This site on a PadR family transcriptional regulator from Pseudonocardiaceae poses a mixed chemical problem. Its helices and loops place glutamates and arginines among leucines and aromatic rings, so a binder has to cover greasy surface without stranding the charges beside it. All structures and binding effects described here come from computation, and none has been measured.

Target sequence: MLGPKLTPLALMVLELLTERELHPYEMRQLLLERRRDRHVKITPGSLYRTVERLAEDGLIEVVETSRAGRRPERTVYMVTEAGSDGYAEQLREMLAIPADEYPQFPAVLACVHYLSKEDALTGLNQRRMQLEAGVAAYDAVIERLGKGEAPPVFWIDVQYRQAMQLAELRWVEQTIDDLTWDRLDWPAGEER

Starting nanobody: QVQLQESGGGLVQAGGSLRLSCAASGNIRLIMAMGWYRQAPGKERELVASIFGRGRTYYADSVKGRFTISRDNAKNTVYLQMNSLKPEDTAVYYCAAASDYLRFFLPKDDNDYGYWGQGTQVTVSS

Here is the predicted structure of the unmutated complex.
Amino acid sequence: MLGPKLTPLALMVLELLTERELHPYEMRQLLLERRRDRHVKITPGSLYRTVERLAEDGLIEVVETSRAGRRPERTVYMVTEAGSDGYAEQLREMLAIPADEYPQFPAVLACVHYLSKEDALTGLNQRRMQLEAGVAAYDAVIERLGKGEAPPVFWIDVQYRQAMQLAELRWVEQTIDDLTWDRLDWPAGEER
Amino acid sequence: QVQLQESGGGLVQAGGSLRLSCAASGNIRLIMAMGWYRQAPGKERELVASIFGRGRTYYADSVKGRFTISRDNAKNTVYLQMNSLKPEDTAVYYCAAASDYLRFFLPKDDNDYGYWGQGTQVTVSS
């Protein structure tokens, strides 16, 4: 709607800088401590490029005291007024409007008919076991967070991630069942 | 390393007031949340109040409207103003700090990444 588009990493860097001034090294540490790696790949290169782009766009700026001959890795950044406004605007837009995402599994499913029924069942059963382990891991995280006293809004992203894994697990289980009981017909190689 | 030093506890009559202080020292640059927990004898530790980010606050329901948390960034000190004290407020009050606001709220367990003071006794008599 309004303001520049932000990558998810840029959004999260801005979140940190709305809270206090930080070096890029400190940003990486905090992103990992908050487990933002659940949502975006964080590398030193991608983080530095993101910080540079945000500064070029005027959303963050160098703190004046860090210009006194300091090395780039020790540069402290702060959010600008435009950065704070842009962060809020992008949050509203990204919450309301789904992005075009291209996950791998639906693409694999579009092609799965190339495999034999036996190979498809083998792969789907392996995937089911991986999803069960992932759901159990989220159960443990959610139980720990629920014992804490943070309002649930601070960890609603964890609830979302588990809900999506459960939905995929349910779909995989149903599909295995449909293949097992011949409710999903399979191309020629299986019947011929 | 981060060190937390509480002060300001003591004995007070019901309806009275106390102000707790917690000074932080050491490697404090990445501390994003500070606040207070309390533990009465025979009870589990419970959250009282926290201050995090640029000054967002959270209070347990039992203390809302009576307690106020504040922060002096120049002194790296957090204060808890406790008004209208009740005998139920009797407890050891622990200052806590964490690098992340979610970690501040986690129950203390095997993976506690927070910092704690030694505690200060608050006793409210009838």
């Amino acid at each position: 709607m309004l303001g520049p588009k932000l990558t998810p990493l840029a959004l999260m860097v801005l979140e940190l800088l709305t809270e206090r001034e930080l070096h890029p090294y400190e940003m990486r540490q905090l992103l990992l401590e908050r487990r933002r790696d659940r949502h975006v790949k964080i590398t030193p290169g991608s983080l530095y490029r993101t910080v540079e782009r945000l500064a070029e766009d005027g959303l963050i700026e160098v703190v004046e005291t860090s210009r006194a001959g300091r090395r780039p890795e020790r540069t402290v950044y702060m959010v600008t007024e435009a950065g704070s406004d842009g962060y809020a605007e992008q949050l509203r837009e990204m919450l309301a409007i789904p992005a075009d995402e291209y996950p791998q599994f639906p693409a694999v499913l579009a092609c799965v008919h190339y495999l034999s029924k036996e190979d498809a069942l083998t792969g789907l059963n392996q995937r089911r076991m991986q999803l069960e382990a992932g759901v159990a891991a989220y159960d443990a995280v959610i139980e720990r967070l629920g014992k804490g006293e943070a309002p649930p809004v601070f960890w609603i992203d964890v609830q979302y991630r588990q809900a999506m894994q459960l939905a995929e697990l349910r779909w995989v289980e149903q599909t295995i069942d449909d293949l097992t009981w011949d409710r999903l017909d399979w191309p020629a190689g299986e019947e011929r | 390393q981060v060190q937390l030093q509480e002060s300001g506890g003591g004995l007070v009559q019901a309806g009275g007031s106390l102000r707790l202080s917690c000074a932080a020292s050491g490697n404090i640059r990445l501390i994003m949340a500070m606040g207070w927990y309390r533990q009465a004898p025979g009870k589990e530790r419970e959250l009282v109040a926290s201050i995090f980010g640029r000054g967002r606050t959270y209070y347990a329901d039992s203390v809302k409207g009576r307690f106020t948390i504040s922060r002096d960034n120049a002194k790296n000190t957090v204060y808890l103003q406790m008004n209208s004290l009740k005998p139920e407020d009797t407890a050891v009050y622990y200052c806590a700090a964490a690098s992340d606001y979610l970690r501040f709220f986690l129950p203390k367990d095997d993976n506690d990444y927070g910092y704690w003071g030694q505690g200060t006794q608050v006793t409210v008599s009838s």

Both chains are numbered sequentially, without an antibody numbering scheme. Each mutant is built on the best design so far, called the parent.

## Mutant 1: positions 54 and 101

The nanobody receives Arg54 to Lys in CDR2 and Tyr101 to Ile in CDR3. Arg54 rests against the target's Thr18, and Tyr101 against its Arg34 and Phe154.

The mutant outperforms the starting design in silico and becomes the parent. Lys54 now reaches the target's Glu19 as well as Thr18, while Ile101 keeps only Phe154. Elsewhere, the binder's Ser99 and Arg103 gain hydrogen bonds to the target's Arg34 and Glu33, respectively, and its Met32 loses some contact. An amine near a glutamate and a compact hydrocarbon against a ring both make chemical sense, but their contributions cannot be separated.

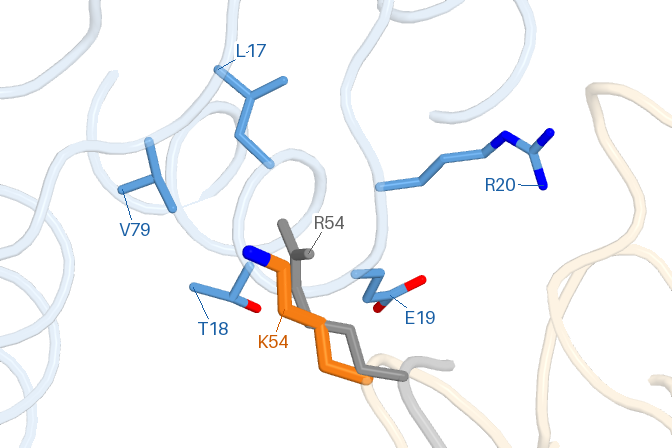
Arg54 to Lys near the target's Thr18 and Glu19, with the old side chain gray, the new one orange and target residues blue. Dashes in these pictures mark polar contacts in a single prediction; a bond that most other predictions lack is treated as absent in the text.

## Mutant 2: positions 53 and 103

Next come Gly53 to Asn in CDR2 and Arg103 to Asn in CDR3. Gly53 grazes the target's Glu19, while Arg103 hydrogen-bonds to the backbone of Glu33 and lies against Arg34.

Predicted binding is essentially unchanged, and the parent stays. Asn53 settles against Glu19, whereas Asn103 only brushes Glu33. A gain may offset a loss, or neither position may matter much.

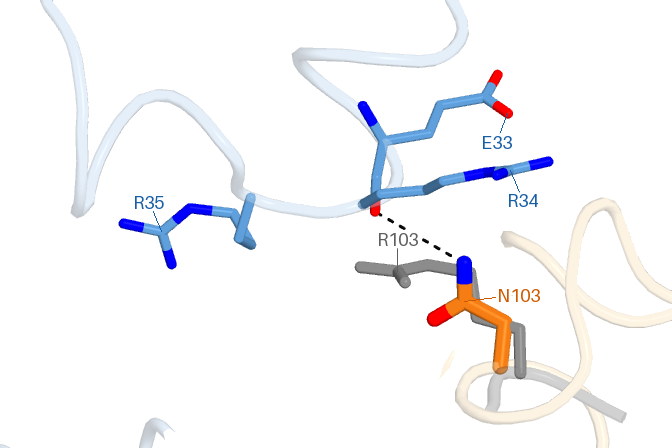
Arg103 to Asn beside the target's Glu33, Arg34 and Arg35.

## Mutant 3: positions 30 and 103

Leu30 to Phe in CDR1 is paired with Arg103 to Asp. The binder's Leu30 nestles against the target's Glu26, Gln29 and Leu30, and Arg103 engages Glu33 and Arg34.

This pair is expected to hurt severely, and no reliable binding arrangement emerges. The ring may be too bulky for the leucine's place, or the aspartate may be repelled by Glu33. Either could suffice.

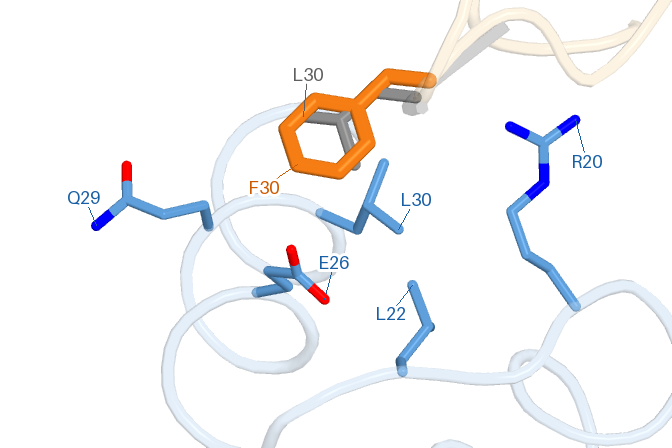
The binder's Leu30 to Phe among the target's Glu26, Gln29 and Leu30.

## Mutant 4: positions 100 and 105

CDR3 takes Asp100 to Gln and Phe105 to Ile. Asp100 forms a salt bridge with the target's Arg34, and Phe105 covers Ala150, Pro151 and Phe154.

In silico, the mutant underperforms by a wide margin and cannot be placed with confidence. Glutamine lacks the charge for a salt bridge, and isoleucine lacks the ring's broad face, so both are plausible culprits.

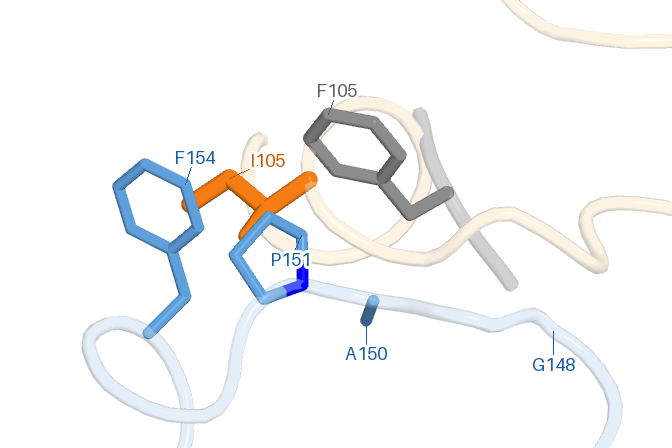
Phe105 to Ile near the target's Ala150, Pro151 and Phe154, with the mutant laid onto the parent's pose.

## Mutant 5: positions 58 and 99

Here the substitutions are Tyr58 to Ser in CDR2 and Ser99 to Arg in CDR3. Tyr58 leans on the target's Pro151. Ser99 hydrogen-bonds to Glu33 and, through its backbone, to Arg34.

The changes are expected to hurt greatly, leaving the modelled complex uncertain. Serine gives up a ring against proline, often a favorable pairing. Arginine could complement Glu33, but it may be too long here or too near the target's Arg34.

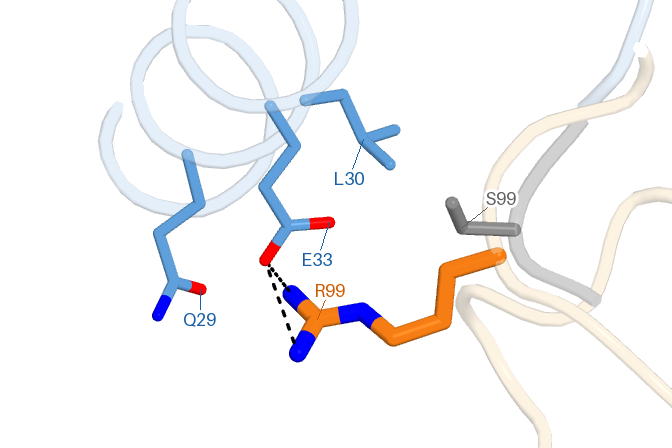
Ser99 to Arg beside the target's Gln29, Leu30 and Glu33.

## Mutant 6: position 99

Ser99 to His alone replaces the small side chain at the target's Glu33 and Arg34.

The substitution is expected to help, and this mutant becomes the parent. His99 keeps a hydrogen bond to Glu33 and also presses against it, though the backbone bond to Arg34 drops away. The likely benefit is a ring that adds contact surface while still offering a polar partner, without arginine's length.

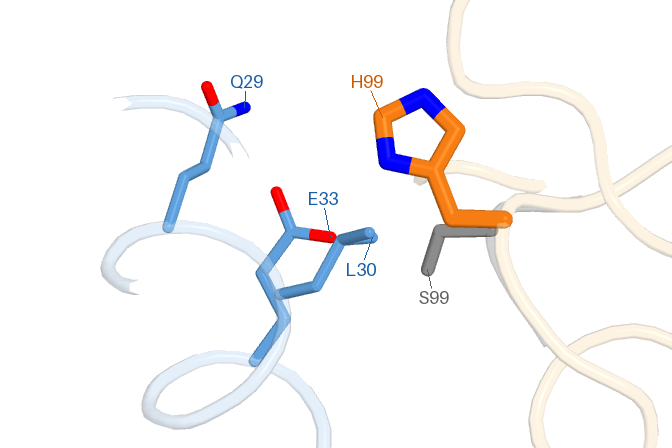
Ser99 to His beside the target's Gln29, Leu30 and Glu33.

## Mutant 7: positions 109 and 113

Asp109 to Leu and Tyr113 to Ile alter the later part of CDR3. Asp109 has no lasting contact with the target, while Tyr113 rests on its Glu33.

The mutant underperforms in silico and is set aside. Neither new side chain holds onto the target, although the binder's His99 gains a backbone hydrogen bond to Arg34. Losing the tyrosine's contact is a possible cause.

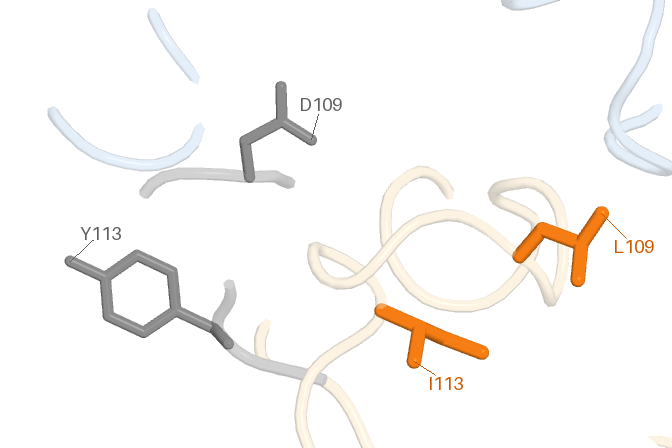
Asp109 to Leu and Tyr113 to Ile, with the parent laid onto the new pose and no target residue close enough to draw.

## Mutant 8: positions 101 and 106

This mutant carries Ile101 to Leu and Leu106 to Glu in CDR3. Ile101 touches the target's Phe154, and Leu106 its Arg144.

A large penalty is predicted, with no dependable pose. Glutamate might seem a natural partner for arginine, but leucine may be using that side chain's hydrocarbon stem, and the target's Glu149 is nearby. The altered branching at position 101 could also contribute.

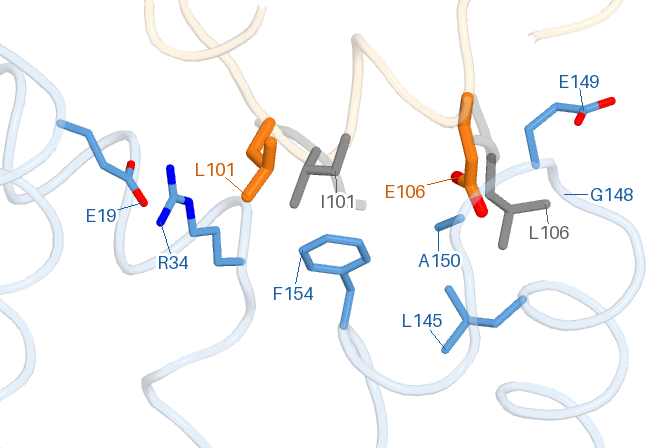
Leu106 to Glu and Ile101 to Leu, with target residues including Leu145, Glu149 and Phe154.

## Mutant 9: positions 52 and 109

Phe52 to Ile in CDR2 accompanies Asp109 to Leu. Phe52 meets the target's Phe154, whereas Asp109 has no steady partner.

The combination badly underperforms in silico, and its placement is unresolved. Suspicion falls on the lost contact between aromatic rings, though this pair alone cannot establish that.

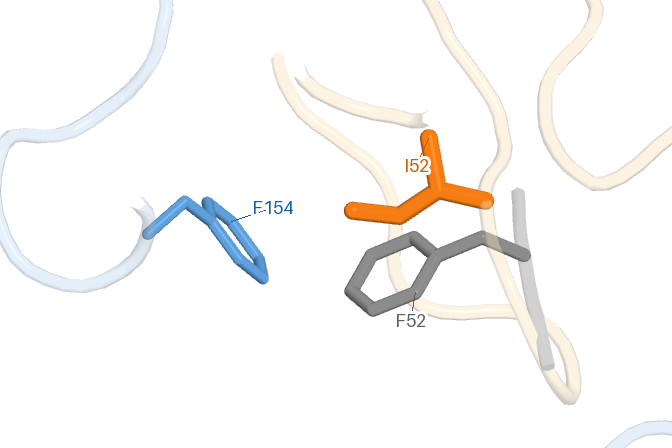
Phe52 to Ile beside the target's Phe154.

## Mutant 10: positions 28 and 109

Ile28 to Ser in CDR1 joins Asp109 to Leu. Ile28 only skims the target's Arg20, and Asp109 makes no consistent contact.

The mutant roughly matches the parent in silico and is not kept. Neither new residue engages the target steadily, which suggests that Ile28 contributes little.

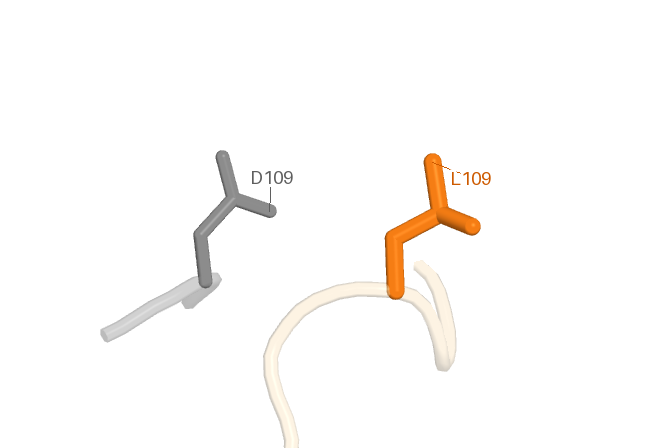
Asp109 to Leu, with the parent laid onto the new pose and no target residue within drawing range.

## Mutant 11: position 109

Asp109 to Leu is now made by itself, replacing a charge with no regular target partner.

It is expected neither to help nor to hurt, so the parent remains. In this model, Leu109 does lie against the target's Arg144, Lys147 and Gly148. That contact is absent in mutants 7 and 10, so it may be loosely held. A new contact need not bring a predicted gain.

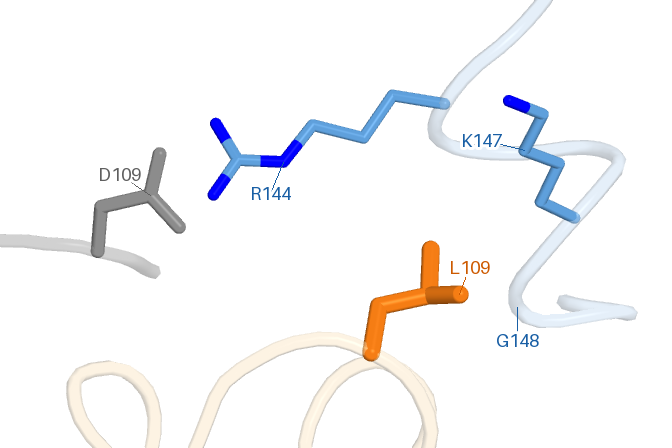
Asp109 to Leu near the target's Arg144, Lys147 and Gly148, with the parent laid onto the new pose.

## Mutant 12: positions 53 and 106

Gly53 to Tyr and Leu106 to Trp introduce aromatic rings. Gly53 sits at the edge of the target's Glu19, and Leu106 against its Arg144.

The pair is expected to hurt substantially, and no convincing complex forms in the model. Crowding at either position could be responsible. Position 53 accepts asparagine in mutant 2, but tyrosine needs considerably more room.

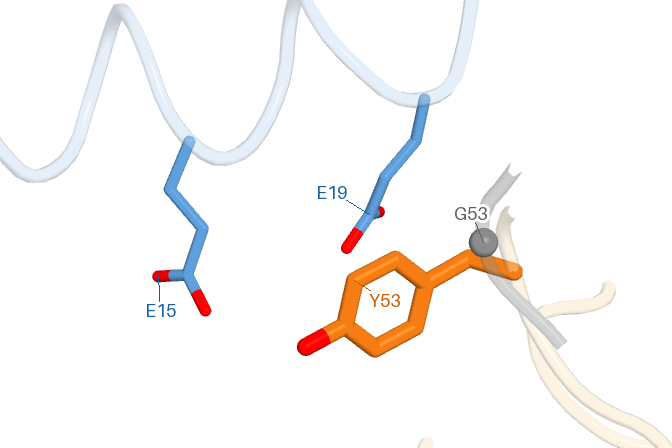
Gly53 to Tyr near the target's Glu15 and Glu19.

## Mutant 13: position 52

Phe52 to Ile, on its own, replaces the ring that meets the target's Phe154.

The mutant falls far below the parent in silico, again without a trustworthy pose. This substitution is therefore enough to account for mutant 9. Hydrophobicity alone seems insufficient here, and the ring's size and flat shape probably matter.

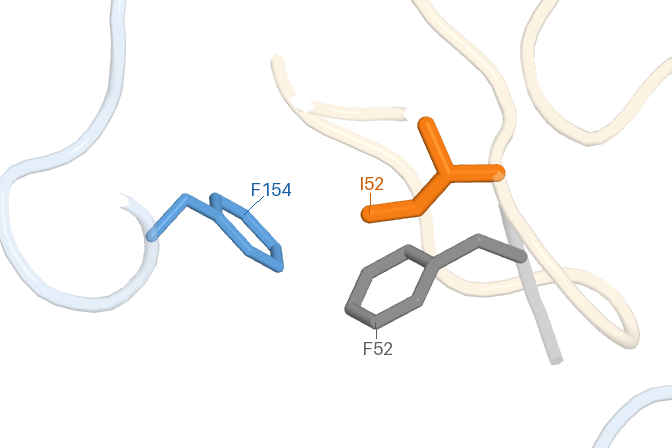
Phe52 to Ile next to the target's Phe154.

## Mutant 14: position 113

Tyr113 to Ile singly changes the residue lying on the target's Glu33.

It is expected to hurt a great deal. Ile113 finds no stable contact, the binder's Leu102 loses the target's Leu145, and its Arg103 loses the hydrogen bond to Glu33's backbone. These wider losses suggest that tyrosine supports the shape of CDR3. The contacts do not explain why the penalty is milder in mutant 7.

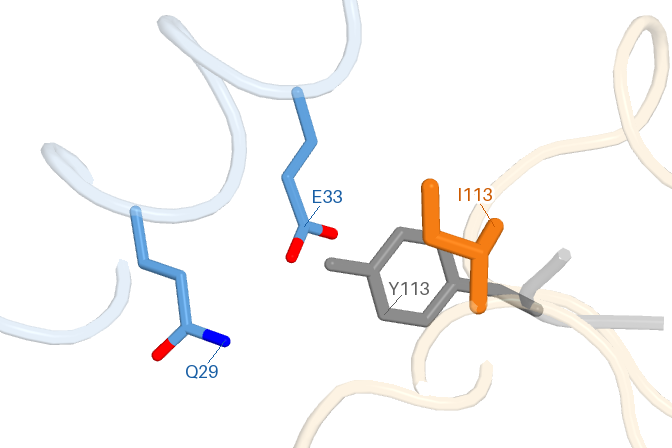
Tyr113 to Ile near the target's Gln29 and Glu33.

## Mutant 15: positions 107 and 109

Pro107 to Asn is combined with Asp109 to Leu in CDR3. Pro107 lightly touches the target's Arg144, and Asp109 has no persistent contact.

This mutant outperforms the parent in silico and replaces it. Asn107 has no steady target partner, while Leu109 covers Arg144, Lys147 and Gly148. The binder's Lys108 gains a salt bridge to Glu149, its Tyr113 hydrogen-bonds to Arg144, and its Met32 regains Glu19, though Arg103 loses its bond to Glu33's backbone. Since Leu109 alone is neutral, removing proline may let the loop settle differently, perhaps with the leucine's help.

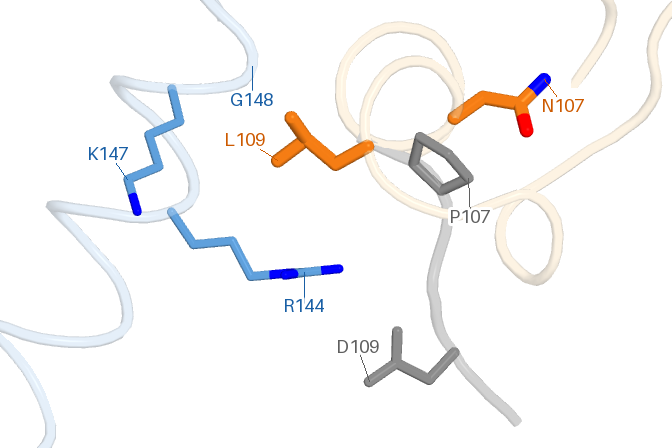
Asp109 to Leu and Pro107 to Asn near the target's Arg144, Lys147 and Gly148, with the parent laid onto the new pose.

## What the predictions favor

Mutant 15 is the best design overall, carrying Lys54, His99, Ile101, Asn107 and Leu109. It far outperforms the starting nanobody in silico, although its modelled interface is only moderately confident.

Final sequence: QVQLQESGGGLVQAGGSLRLSCAASGNIRLIMAMGWYRQAPGKERELVASIFGKGRTYYADSVKGRFTISRDNAKNTVYLQMNSLKPEDTAVYYCAAAHDILRFFLNKLDNDYGYWGQGTQVTVSS

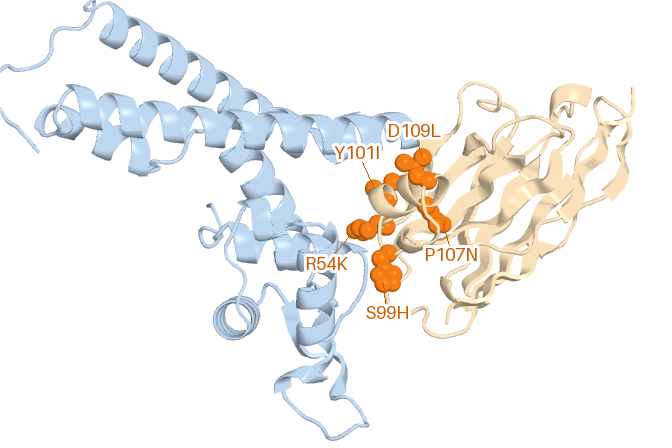
The final complex, with the target pale blue, the binder pale orange and side chains that differ from the start shown as orange spheres.

The predictions favor hydrophobic cover around the target's Pro151, Phe154 and Trp155, supplied by the binder's Phe52, Tyr58, Ile101, Leu102 and Phe105. Its Leu106 and Leu109 lie along the target's Arg144. The best single-substitution evidence supports keeping the aromatic Phe52 and Tyr113, and placing a hydrogen-bonding histidine at position 99 against the target's Glu33.

Around these contacts, the model pairs opposite charges: the binder's Arg29 with the target's Glu26, Asp100 with Arg34, Lys108 with Glu149, and Asp110 with Arg144. Removing the binder's Pro107 is favored, at least alongside Leu109.

Above all, the predictions argue against isoleucine at binder positions 52 and 113. More tentatively, because these substitutions appear only in pairs, they discourage large rings at 30, 53 and 106, acids at 103 and 106, arginine at 99, and giving up the charge at 100 or the rings at 58 and 105.